# Side-chain recognition between a minibinder and an acyl carrier protein

The starting design is a 79-residue helical minibinder that lies against the acyl carrier protein of Arsenophonus, mainly through its first and fourth helices. All structures and binding effects described here are computed, not measured.

Target sequence: MINNIIAKSFNLSIAEISAEMHLIYDCMADSLMLIDLFIELENYYQINFTRKDIENIETVGDIYNFLGLSELVLNKKN

Starting design: SLARLRALKGILKREKVLLDALPVGPEDAAELAELRAYADRVTAPDPDADSAEALALVDPEMVHRAITFVIILVLDNNN

Binder helix 1 runs along the target from Tyr25 to Leu32, an acidic loop and the start of a helix. Helix 4 covers the target's hydrophobic Ile24, Leu34, Ile35, Phe38, Ile39 and Ile54. Binder Arg4 and Arg14 form salt bridges with target Asp26 and Asp30, respectively, while binder Asp28 and Asp76 pair with target Arg51. Each design below is made from, and compared with, the best so far, called the working design.

1. H64K with D76E is expected to enhance affinity. Binder His64 rests against target Ile24 and Glu58; lysine keeps these contacts, reaches target His22 and Tyr25, and forms a salt bridge with Glu58. Binder Glu76 preserves the bridge to target Arg51. The new charge pair plausibly helps, although neither mutation is tested alone. Both enter the working design.

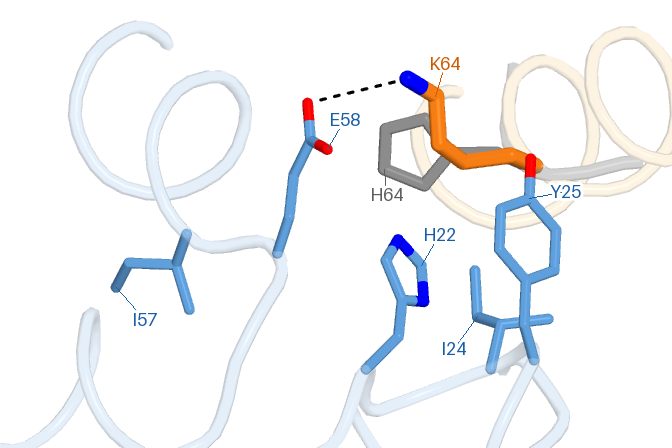
H64K beside target His22, Ile24, Tyr25 and Glu58, with the old side chain gray, the new one orange and target residues blue. Here and below, any dashes link polar atoms that lie close in one sampled model; some don't hold up in repeat predictions, and the text doesn't count them.

2. I67L is predicted to reduce affinity and is set aside. Leucine still meets target Ile24 and Asp30 but loses Ser31, and binder Lys64 leaves target Tyr25. Because leucine and isoleucine are isomers, shape is the likely cause: this site may prefer a branch at the β-carbon, close to the backbone.

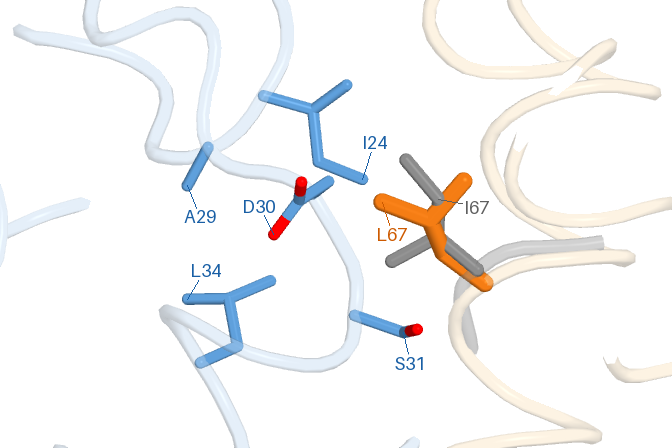
I67L beside target Ile24, Asp30 and Ser31.

3. E15Q with P60M is expected to reduce affinity greatly, and neither is kept. Binder Glu15 hydrogen-bonds to both the side chain and backbone of target Ser31. Glutamine removes a like charge near target Asp30 but gives up the backbone bond. Binder Met60 meets target Tyr25 as proline does, though losing the rigid ring may carry its own cost.

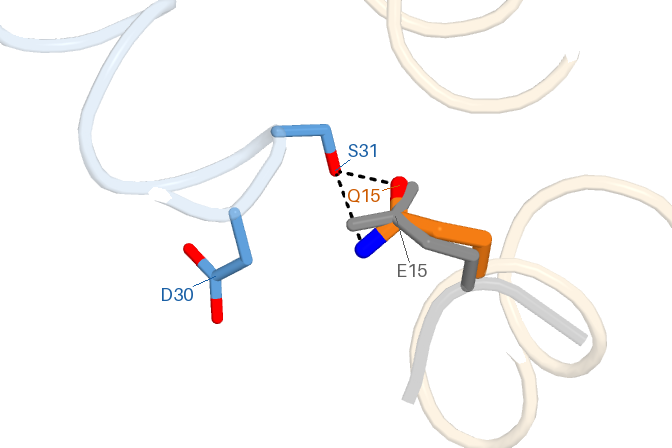
E15Q with target Asp30 and Ser31.

4. D28T with L75F leaves predicted affinity about the same, so the working design stands. Binder Thr28 loses the salt bridge to target Arg51, while Phe75 keeps target Phe38 and Ile54 and exchanges Ile39 for Ile35 and Glu42. The effects may be small or may cancel.

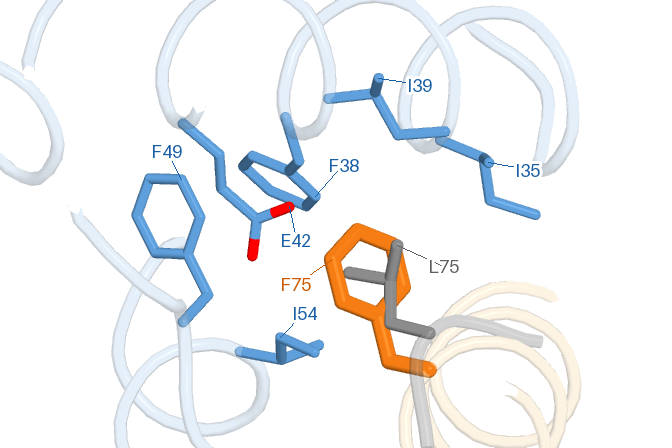
L75F among target Ile35, Phe38, Ile39, Glu42 and Ile54.

5. I71T is expected to enhance affinity and is carried forward. Isoleucine touches target Ser31, Leu34, Ile35, Phe38 and Ile54, whereas the smaller, more polar threonine retains only Ile35 and Phe38. Binder Lys64 also loses its packing against target Glu58. The contacts do not explain the gain.

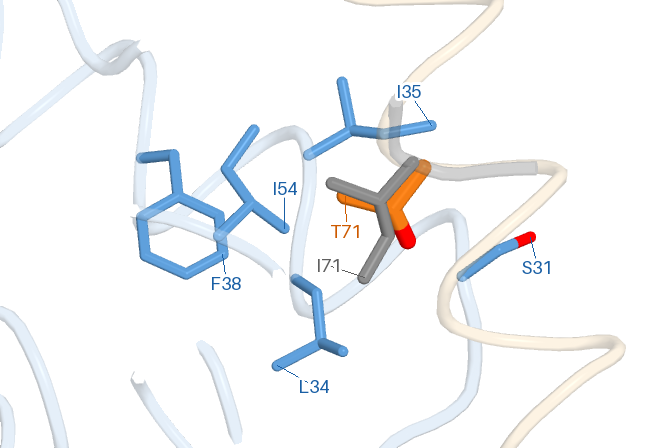
I71T among target Ser31, Leu34, Ile35, Phe38 and Ile54.

6. E61D with L75F has little expected effect on affinity and is not adopted. Either acid at binder position 61 only grazes target Tyr25. Binder Phe75 trades target Ile39 for Glu42 and Phe49, and again the larger ring brings no evident advantage.

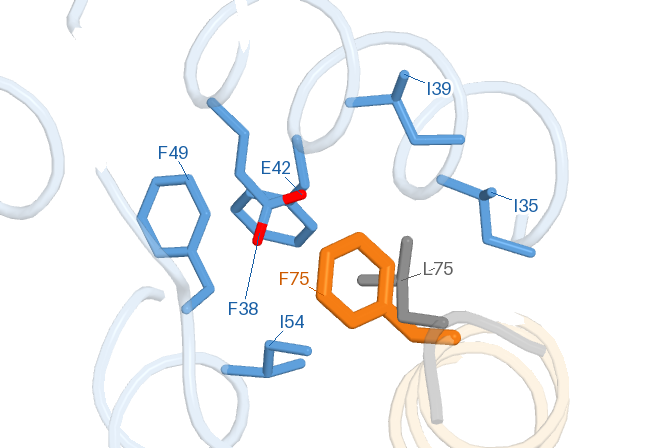
L75F among target Phe38, Ile39, Glu42, Phe49 and Ile54.

7. For R14M with I67F, a large reduction in affinity is predicted, and both are dropped. Binder Met14 replaces a salt bridge to target Asp30 with packing against Leu32. Binder Phe67 keeps isoleucine's partners and adds target Leu34, while Lys64 loses target Tyr25. The lost charge, the bulky ring or both could be responsible.

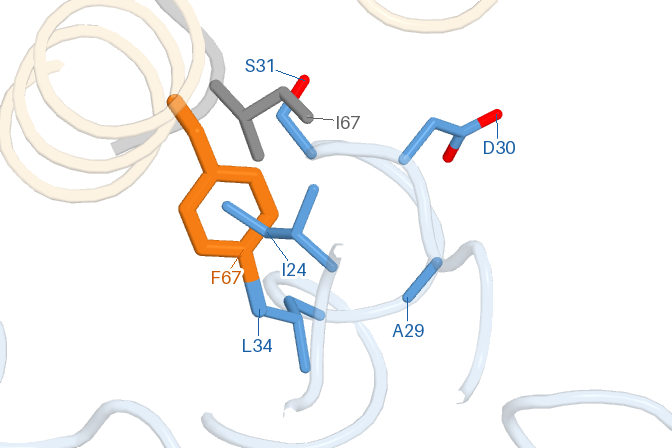
I67F beside target Ile24, Asp30, Ser31 and Leu34.

8. E61R with I67R is expected to reduce affinity sharply and is discarded. Binder Arg61 finds no lasting partner. Arg67 reaches target Leu34 and hydrogen-bonds to the backbone of target Ala29, but binder Arg4 loses its bridge to target Asp26, and binder Pro60 its backbone bond to target Tyr25. Accommodating a long side chain may disturb the fit along this loop.

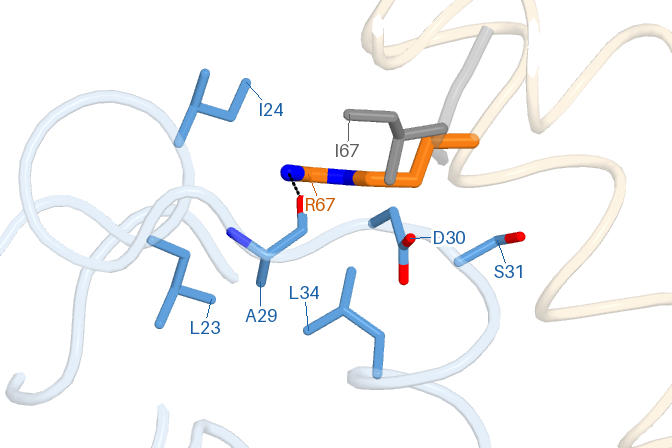
I67R beside target Ile24, Ala29, Asp30, Ser31 and Leu34.

9. E15I with I67D reduces predicted affinity, so neither is retained. Binder Ile15 cannot make glutamate's hydrogen bonds to target Ser31. Binder Asp67 forms its own bonds to that serine, but places a negative charge against target Asp30, which may offset their value.

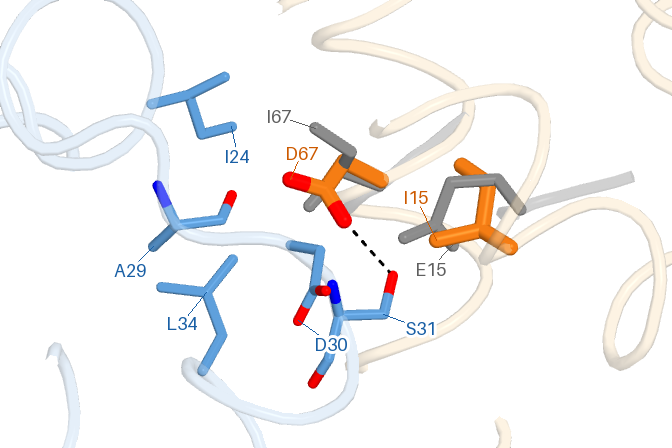
I67D and E15I around target Ile24, Asp30 and Ser31.

10. L5R with I67P is expected to reduce affinity, and the working design is unchanged. Binder position 5 has no stable target contact before or after. Pro67 keeps target Ile24, Asp30 and Ser31, but neighboring binder Thr68 loses target Glu55, suggesting that proline distorts helix 4.

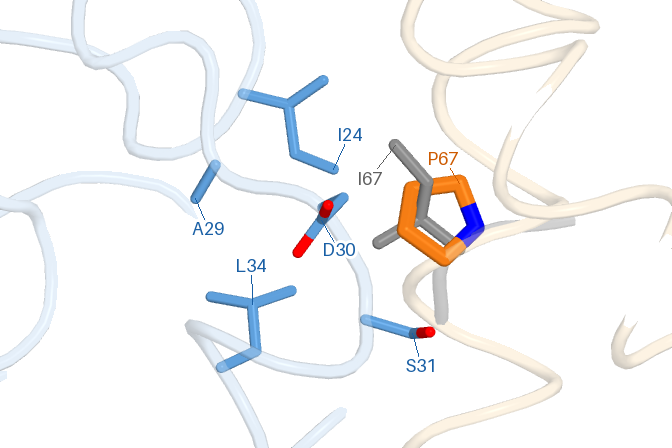
I67P beside target Ile24, Asp30 and Ser31.

11. R14N leaves expected affinity essentially unchanged and is not kept. The short, neutral asparagine loses the salt bridge to target Asp30 and gains nothing in its place, so that bridge appears dispensable. This points toward Phe67 as the liability in design 7, although Met14 is not tested alone.

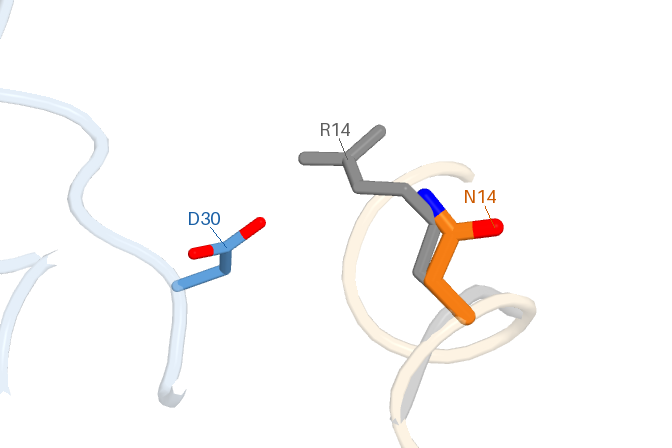
R14N with target Asp30.

12. I67R with T68K is predicted to reduce affinity greatly, and both are set aside. Binder Lys68 exchanges packing against target Glu55 for a bond to its backbone and a salt bridge with target Glu58. Binder Arg67 again reaches target Leu34, while Thr71 loses target Ile35. Arg67, shared with design 8, is the likelier cause.

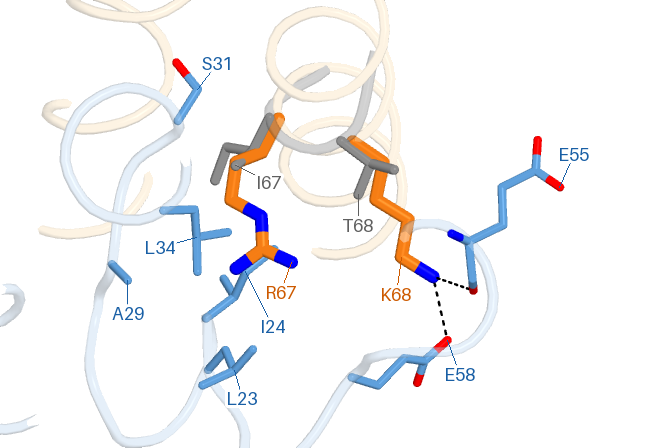
I67R and T68K with target Ile24, Ser31, Leu34, Glu55 and Glu58.

13. With E61D and N79I, predicted affinity holds about level, and the working design stays. Binder residue 61 still only brushes target Tyr25, and the terminal residue 79 makes no persistent contact in either form. Both positions appear peripheral.

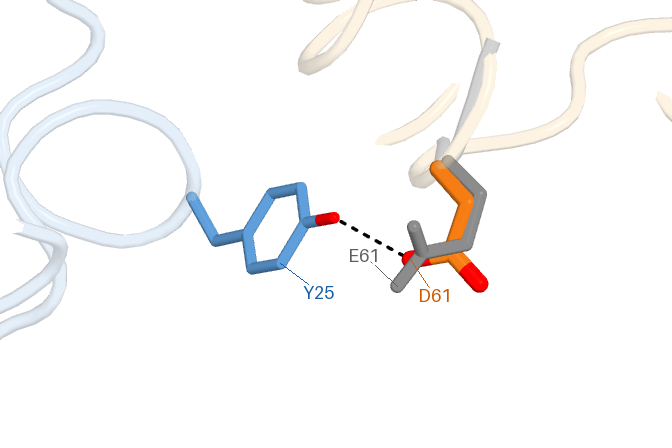
E61D with target Tyr25.

14. E15Y with E76Y is expected to reduce affinity steeply, and neither is carried forward. Binder Tyr15 preserves the hydrogen bonds to target Ser31, yet binder Ala7 and Ile11 lose target Met28, and binder Leu18 loses target Leu32, as though helix 1 shifts. Binder Tyr76 replaces the salt bridge to target Arg51 with packing and backbone bonds in the target's Phe49 to Arg51 stretch. Either change could account for the loss.

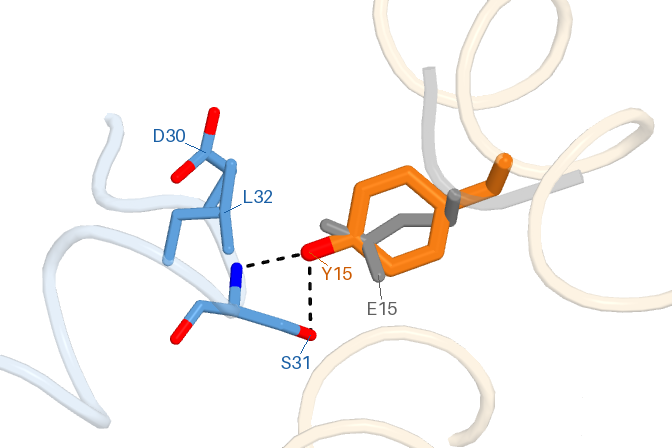
E15Y beside target Asp30, Ser31 and Leu32.

15. L18R with I67T is expected to enhance affinity, and both join the working design. Binder Arg18 keeps leucine's contact with target Leu32 and adds a salt bridge to Asp30 and a hydrogen bond to Ser31. Binder Thr67, β-branched like isoleucine, retains target Ile24, Asp30 and Ser31. Both seem suited to this polar patch, but their contributions cannot be separated.

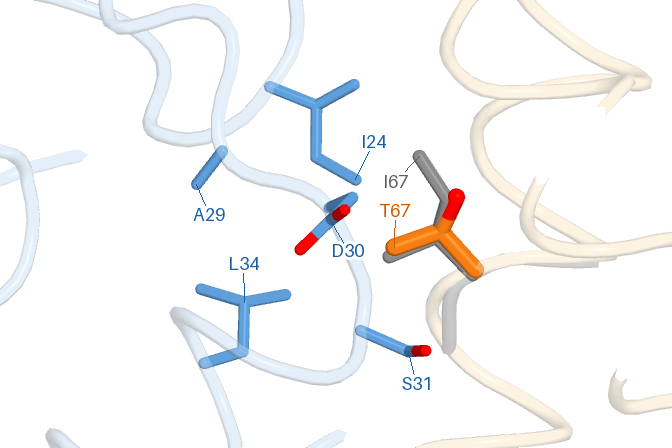
I67T beside target Ile24, Asp30 and Ser31.

16. A7G with L73I enhances predicted affinity, and the pair is kept. Without alanine's methyl group, binder Gly7 scarcely reaches target Met28, which binder Leu8 now contacts. Binder residue 73 only skims target Arg51 before and after. Repacking around the methionine may contribute, though neither mutation is isolated.

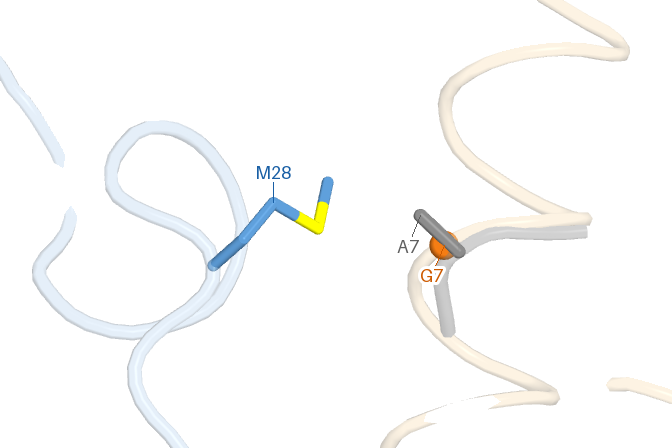
A7G with target Met28.

17. E15L is expected to reduce affinity greatly and is not adopted. Leucine removes the like charge near target Asp30, but it loses the hydrogen bonds to target Ser31 and hardly reaches that residue. Binder Arg18 also loses its bridge to Asp30, suggesting that glutamate both holds the serine and helps position the arginine.

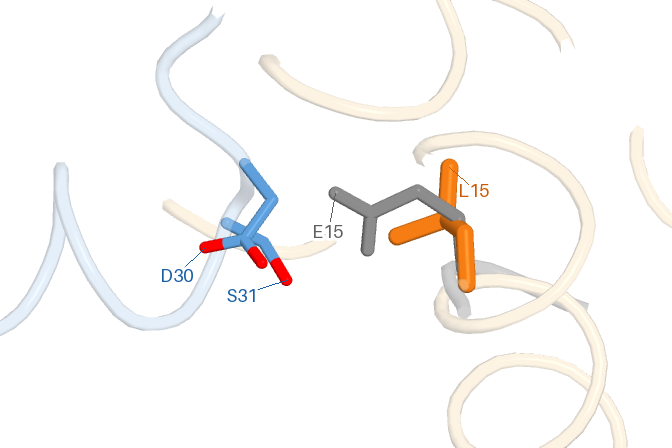
E15L with target Asp30 and Ser31.

The best overall is design 16, which carries A7G, L18R, H64K, I67T, I71T, L73I and D76E. Its predicted affinity is far higher than that of the starting design, and its interface is modelled with confidence.

Final design: SLARLRGLKGILKREKVRLDALPVGPEDAAELAELRAYADRVTAPDPDADSAEALALVDPEMVKRATTFVTIIVLENNN

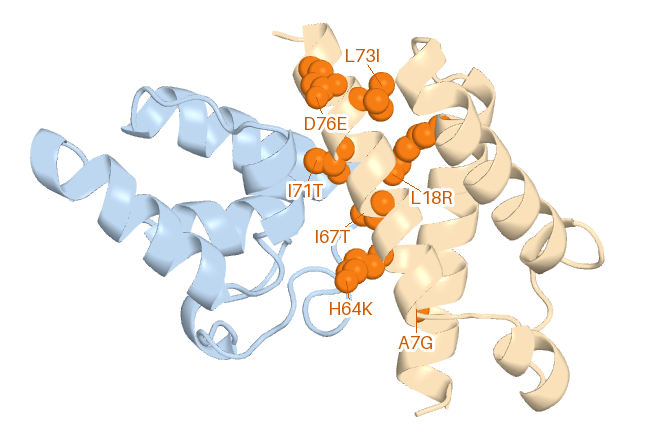
The final complex, with the target pale blue, the binder pale orange and side chains that differ from the start as orange spheres.

Around target Asp30 and Ser31, the predictions favor glutamate at binder position 15, despite the neighboring negative charge, and arginine at 18 together with a compact, β-branched threonine at 67. Along helix 4 they favor lysine at 64 facing target Glu58, in combination with glutamate at 76 facing target Arg51. The target's hydrophobic patch is covered by binder Ile72, Val74 and Leu75, with threonine preferred to isoleucine at 71. Binder Arg4, Leu8, Ile11 and Pro60 hold the loop around target Tyr25 and Met28, and Gly7 and Ile73 are favored as a pair.

The predictions argue against replacing binder Glu15, since every design that does so fares worse, even when its hydrogen bonds survive. They also disfavor leucine at 67 and, on the evidence of paired mutations only, phenylalanine, arginine, aspartate or proline there. On this surface, side-chain shape and placement appear to matter more than added contacts.